Antibody Fv variants against a DUF4314 domain-containing protein

The target is a DUF4314 domain-containing protein: MIDFTLVAKLKEQYPTGTRVQLIEMSDPYPVPPLTLGTIRLVDDIGQIHVRWDNGRTLPLNVVEDHFKTIK

The starting Fv, with each chain numbered sequentially, is: VH: EVQLVQSGAEVKKPGESLKISCKGSGYDLTDAYIGWVRQMPGKGLEWMGIILLIISTTRYSPSFQGQVTISADKSISTAYLQWSSLKASDTAMYYCARLVLLDGHNHVFGYWGQGTLVTVSS VL: QSVLTQPPSVSGAPGQRVTISCTGSSSNIGAGNYVHWYQQLPGTAPKLLIYGNNNRPSGVPDRFSGSKSGTSASLAITGLQSEDEADYYCQSYLNSRLRFVFGGGTKLTVL

Predicted complex (target, then binder):
Amino acid sequence: MIDFTLVAKLKEQYPTGTRVQLIEMSDPYPVPPLTLGTIRLVDDIGQIHVRWDNGRTLPLNVVEDHFKTIK
Amino acid sequence: EVQLVQSGAEVKKPGESLKISCKGSGYDLTDAYIGWVRQMPGKGLEWMGIILLIISTTRYSPSFQGQVTISADKSISTAYLQWSSLKASDTAMYYCARLVLLDGHNHVFGYWGQGTLVTVSS
Amino acid sequence: QSVLTQPPSVSGAPGQRVTISCTGSSSNIGAGNYVHWYQQLPGTAPKLLIYGNNNRPSGVPDRFSGSKSGTSASLAITGLQSEDEADYYCQSYLNSRLRFVFGGGTKLTVL
Repeated sequence: MIDFTLVAKLKEQYPTGTRVQLIEMSDPYPVPPLTLGTIRLVDDIGQIHVRWDNGRTLPLNVVEDHFKTIK
Repeated sequence: EVQLVQSGAEVKKPGESLKISCKGSGYDLTDAYIGWVRQMPGKGLEWMGIILLIISTTRYSPSFQGQVTISADKSISTAYLQWSSLKASDTAMYYCARLVLLDGHNHVFGYWGQGTLVTVSS
Repeated sequence: QSVLTQPPSVSGAPGQRVTISCTGSSSNIGAGNYVHWYQQLPGTAPKLLIYGNNNRPSGVPDRFSGSKSGTSASLAITGLQSEDEADYYCQSYLNSRLRFVFGGGTKLTVL
């Protein structure tokens, strides 16, 4: 079934403005490792939209991508 | 319950413009992805593109880039598909579909509109 | 243009087993992307039939099953019934997230 509860938890865990650092991204044209970014929003399919400091906007998938929040 | 209600069938002539709609009922679609799918008469499903309503971020199939415009009005939970100049080859059924997350991994088109038949002929 | 190839048609008699193939490449199915299946009954919108290669949504009979191996996926239907007569589409990502591709579709005829 649809994971509305998981998505709601992700929206609470990753509010707009949260700073993140990419560790590894599963994509043919990934954002480079160690790139910093700022979370814009979490959408209804659980993707985390990031404005990366290098200008990229490829979203994060919490299940398939590795990243960490930073202070 | 999420329901996607599409605008009614259209009969148009070549060169005319058209904008068809897909409206969410029962839920706010602001954070949702809505995709558009073409099915030409007797043919298969073709993914045309997708939009995230809240920020109007779109991604188009290469075959449809520059051929149609996908847009949204998040305040009324509505996505749009539009042509500036219709061709006879645009005659098709057009579906909208909502992308959803299943089991934490799977991005699937879980809800579909009823379809909008567009007929373009002289 | 489809990068997922399905046979245009398959047929079977009531009670038989049929399979529908979905052949992709190393850049989609072979890269580990999930395969989903949709059923389109005559005159209706598609509906989700199988997701994540082999999972059935609520309400889909267990005579429908999916599998994936290498660069190909397969939908199997056992105990074929006349109401199974429909078009079937596989679907996956194309190269990157949020770019989708459907297979060309397979018309199942029940004899």

All structures and binding effects described here are inferred by computation, not observed in experiments.

Step 1 is H:Y33->W in CDR-H1 (H: and L: mark the binder's heavy and light chains; target residues have no prefix). In its presence, predicted binding appears greatly enhanced. The starting design cannot be placed reliably on the target, whereas H:W33 hydrogen-bonds to D43 and rests against I45. The indole probably suits this spot by offering both an NH for the carboxylate and a broad nonpolar face for the isoleucine. This variant becomes the running best.

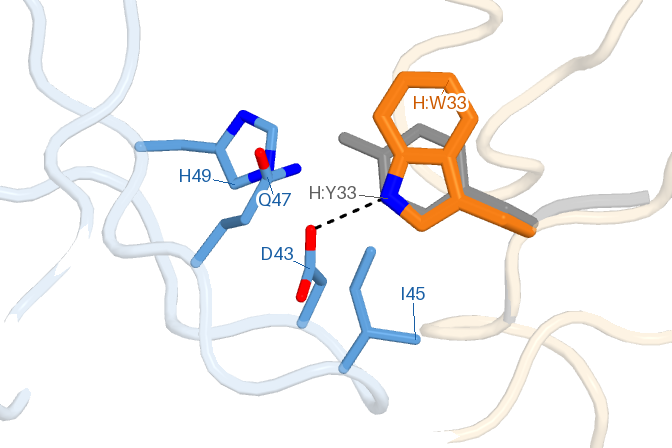
H:Y33->W beside D43, I45, Q47 and H49, with the old side chain gray, the new one orange and target residues blue. In every panel, a dashed line is a polar contact in that particular model; a bond that most other predictions lack is treated as absent in the text.

Step 2 is L:S96->R in CDR-L3. One would expect this variant to bind more tightly than the running best. Serine has no lasting contact, while arginine forms salt bridges with D27 and D65, hydrogen-bonds to the backbone of S26 and P59, and lies against M25, D27, L58 and P59. A long cationic side chain seems to reach an acidic site that serine cannot. Among other shifts, neighboring L:R97 gains a salt bridge with D27. The change is kept.

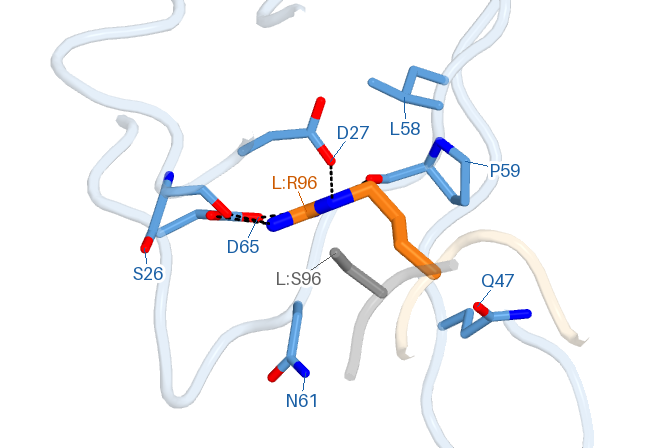
L:S96->R with target residues S26, D27, L58, P59 and D65.

Step 3 is H:I54->W in CDR-H2. If it goes ahead, the running best is predicted to be much the better binder. Isoleucine only grazes L41; tryptophan sits against it, but H:L52 loses its contact with D43. The large ring may unsettle the loop, costing more than the closer contact earns. H:I54 stays.

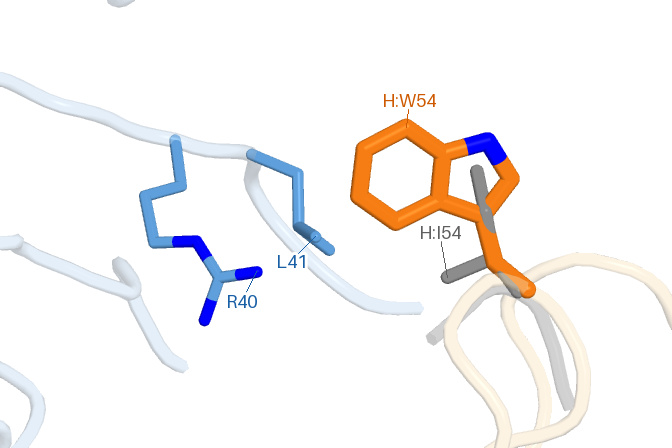
H:I54->W with target residues R40 and L41.

In step 4, L:R97->Y in CDR-L3 yields a binder modelled as about equivalent to the running best. Arginine's salt bridge with D27 gives way to a hydrogen bond and packing with the same residue, and both side chains lean on L58. A positive charge thus looks dispensable here if those partners remain engaged. The change is not adopted.

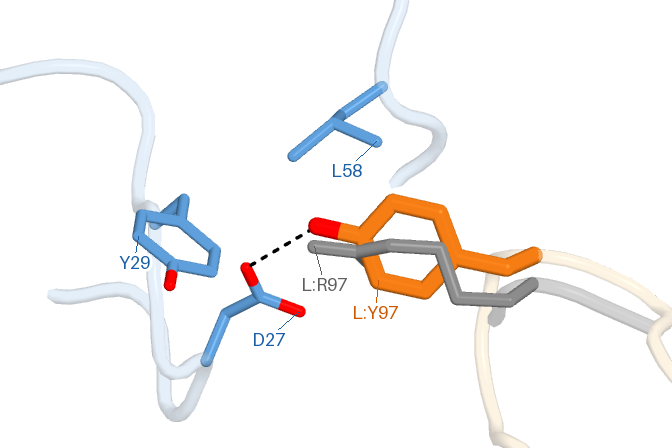
L:R97->Y with target residues D27, Y29 and L58.

Step 5 places H:L99->F in CDR-H3, where it seems strongly unfavorable to predicted binding. Both side chains contact I45, and the only loss is a hydrogen bond from L:N95 to E64. These contacts do not explain so large a drop, though the rigid ring may fit the space poorly. Leucine is retained.

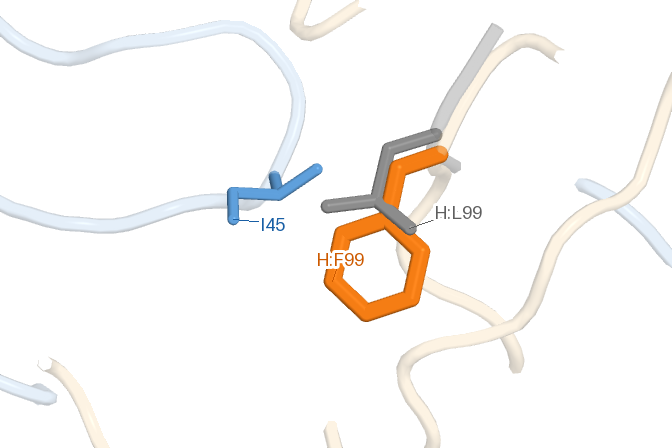
H:L99->F with target residue I45.

In step 6, the H:L52->I form of the binder is computed to grip the target far less tightly. Leucine at this CDR-H2 position lies against D43, whereas isoleucine only brushes D43 and L41. The two are isomers, so shape is the likely cause: branching next to the backbone may keep the side chain from settling onto the target's strand. A new contact between H:A32 and D44 does not compensate, and the change is dropped.

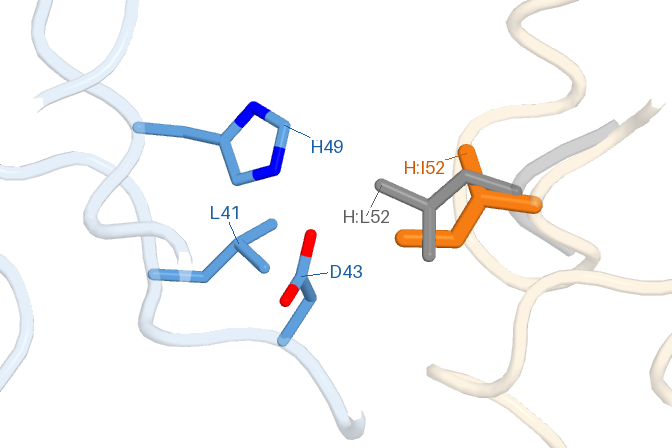
H:L52->I with target residues L41, D43 and H49.

Step 7 is H:L99->W. With this change present, modelled binding appears greatly diminished. Leucine rests on I45, but the tryptophan variant has no dependable placement on the target, leaving no new contacts to interpret. Together with the phenylalanine result, this suggests too little room for an aromatic ring. The running best stands.

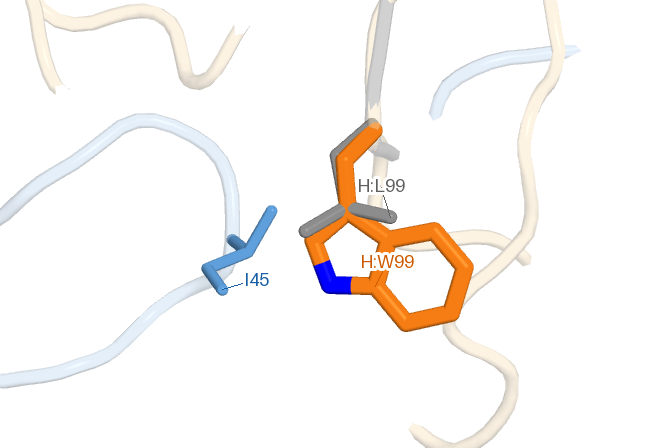
H:L99->W with target residue I45.

Step 8 is H:I55->L in CDR-H2, a variant one would expect to bind more tightly than the running best. Leucine keeps isoleucine's contacts with R40 and L41 and extends to H49, which H:L52 now touches too. Moving the branch outward plausibly fits the loop better to these strands. Elsewhere, L:P57 picks up M1, while H:H105 leaves V63 and the H:D103 backbone loses a hydrogen bond to D3. The change is carried forward.

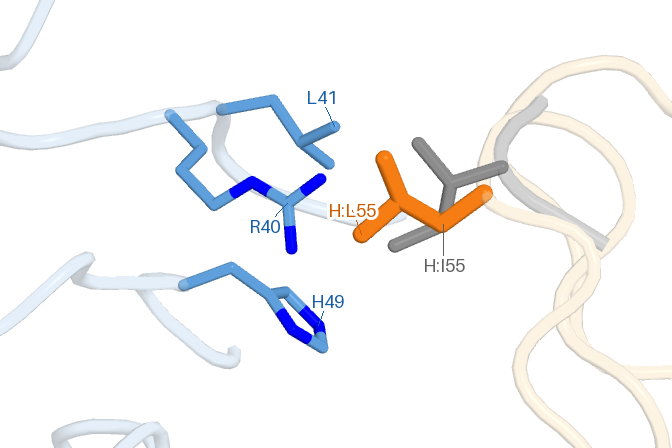
H:I55->L with target residues R40, L41 and H49.

Step 9 is L:R96->N. If it is made, the running best is expected to remain the better binder. Asparagine hydrogen-bonds to E64 but gives up the salt bridges with D27 and D65, the bonds to the S26 and P59 backbone, and the surrounding packing. It is probably too short, as well as uncharged, to replace arginine. New CDR-H3 contacts with F4, V7 and V63 do not make up the difference, so L:R96 stays.

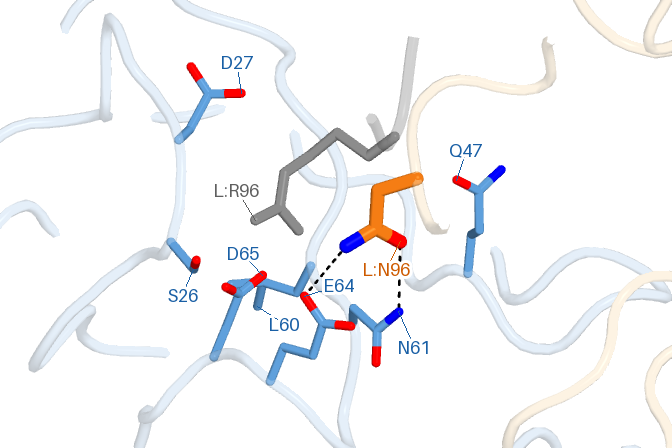
L:R96->N with target residues S26, D27, E64 and D65.

In step 10, H:Y111->H, applied to CDR-H3, yields a looser binder in the prediction. Tyrosine lies against I2, which histidine hardly reaches, and L:P57 loses M1, although the H:D103 backbone bond to D3 returns. The smaller, more polar ring likely covers the target's nonpolar N-terminal residues less well. Tyrosine is kept.

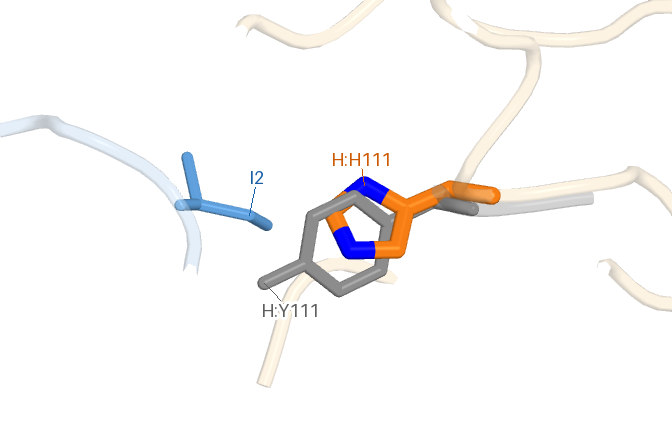
H:Y111->H with target residue I2.

Step 11 puts H:H107->T into CDR-H3, where it seems largely inconsequential for computed binding. Threonine still touches I45 but lacks histidine's hydrogen bond to that residue's backbone. Meanwhile H:H105 gains V63 and L:P57 loses M1. The hydrogen bond may be worth little, or these shifts may cancel. The running best is unchanged.

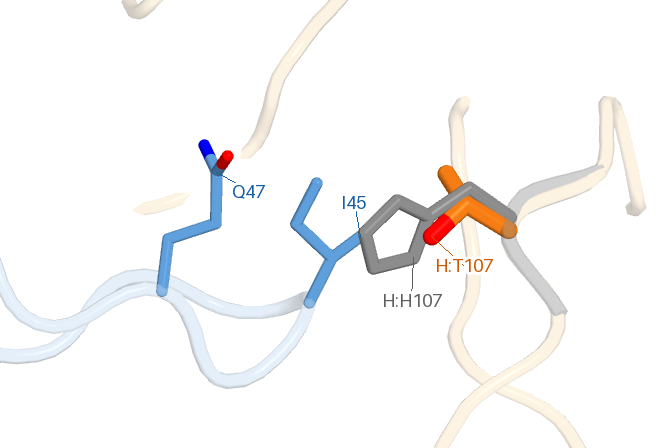
H:H107->T with target residues I45 and Q47.

In step 12, the H:L101->N form, also altered in CDR-H3, is predicted to grip the target less tightly. Asparagine keeps leucine's contact with I45 and adds a hydrogen bond to its backbone, but H:H107 loses its own bond there and L:P57 parts from M1. The amide apparently just trades one hydrogen bond for another while removing nonpolar surface beside I45. The change is set aside.

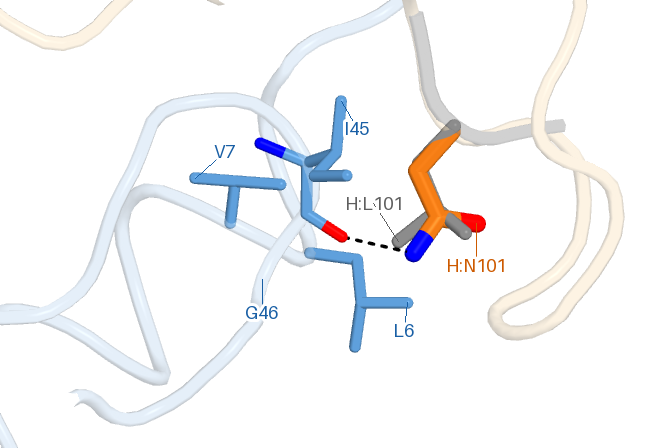
H:L101->N with target residues L6, V7, I45 and G46.

Step 13 is L:R96->G, and in its presence predicted binding appears diminished. With no side chain, glycine holds none of arginine's contacts around D27, P59 and D65. L:R97 also lets go of D27 and L58, which suggests that L:R96 helps position its neighbor. Arginine is retained.

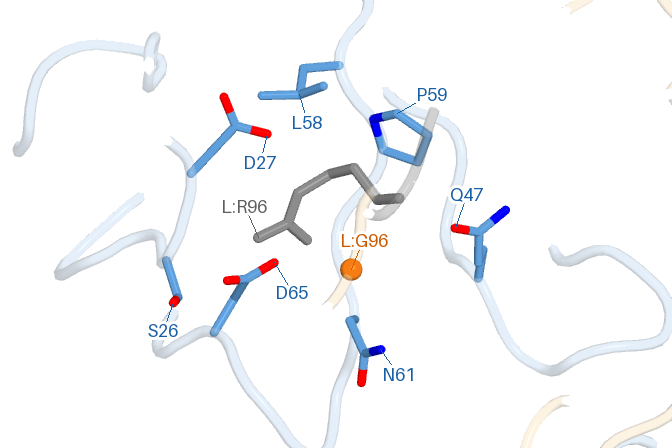
L:R96->G with target residues S26, D27, L58, P59 and D65.

Step 14 is L:R96->P. Compared with the running best, one would expect this variant to bind more weakly. Proline merely skims P28 in place of arginine's salt bridges, hydrogen bonds and packing, and L:R97 comes away from L58. Since flexible glycine and rigid proline both fall short, the missing arginine side chain is a likelier cause than loop stiffness. The change is not kept.

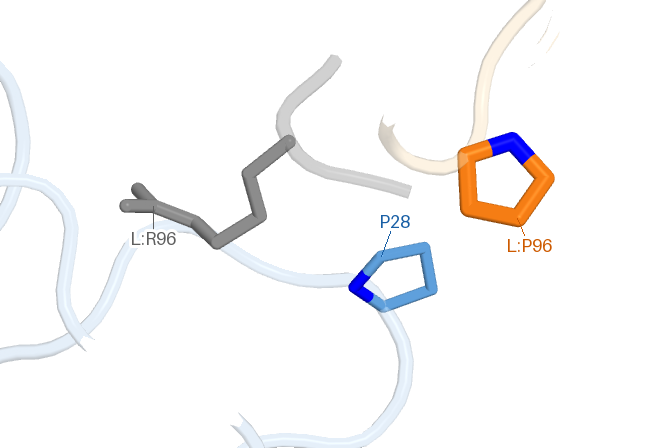
L:R96->P with target residue P28, the old binder laid onto the new pose.

Step 15 is H:L52->F. If it goes ahead, the running best is predicted to be the better binder. Phenylalanine keeps leucine's contacts with D43 and H49 and adds L41, but H:L55 loses H49, so the ring may be crowding its neighbor. Farther off, the M1 contact goes and those with D3 and V63 return. H:L52 stays.

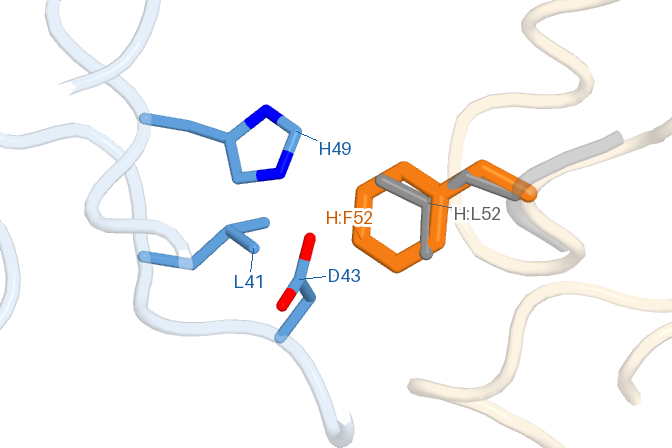
H:L52->F with target residues L41, D43 and H49.

The best design overall is H:Y33->W/H:I55->L/L:S96->R, which has a confidently modelled interface and is predicted to bind far better than the start. Its sequence is: VH: EVQLVQSGAEVKKPGESLKISCKGSGYDLTDAWIGWVRQMPGKGLEWMGIILLILSTTRYSPSFQGQVTISADKSISTAYLQWSSLKASDTAMYYCARLVLLDGHNHVFGYWGQGTLVTVSS VL: QSVLTQPPSVSGAPGQRVTISCTGSSSNIGAGNYVHWYQQLPGTAPKLLIYGNNNRPSGVPDRFSGSKSGTSASLAITGLQSEDEADYYCQSYLNRRLRFVFGGGTKLTVL

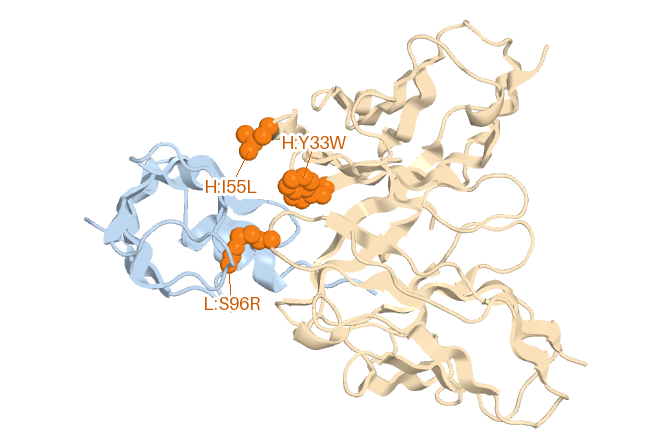
The whole final complex, with the target pale blue, the binder pale orange and the side chains that differ from the start as orange spheres.

Against this target, the predictions favor a mostly nonpolar enclosure for I45, built from H:W33, H:L99, H:L101, H:H107 and L:L98, with polar partners for the acids beside it: H:W33 hydrogen-bonds to D43 and H:R98 pairs with D44. They also favor arginine at L:96, whose length and charge suit D27 and D65. Leucines at H:52 and H:55 best fit the strand surface formed by R40, L41, D43 and H49, and tyrosine at H:111 joins H:V100 and H:L102 in covering I2. There is some latitude at L:97, which accepts tyrosine, and at H:107, which accepts threonine.

The predictions disfavor bulky aromatics at H:52, H:54 and H:99, isoleucine in place of either CDR-H2 leucine, more polar replacements at H:101 and H:111, and short, neutral residues at L:96. An added contact is no guarantee of better predicted binding, especially when a neighboring residue loses one in exchange.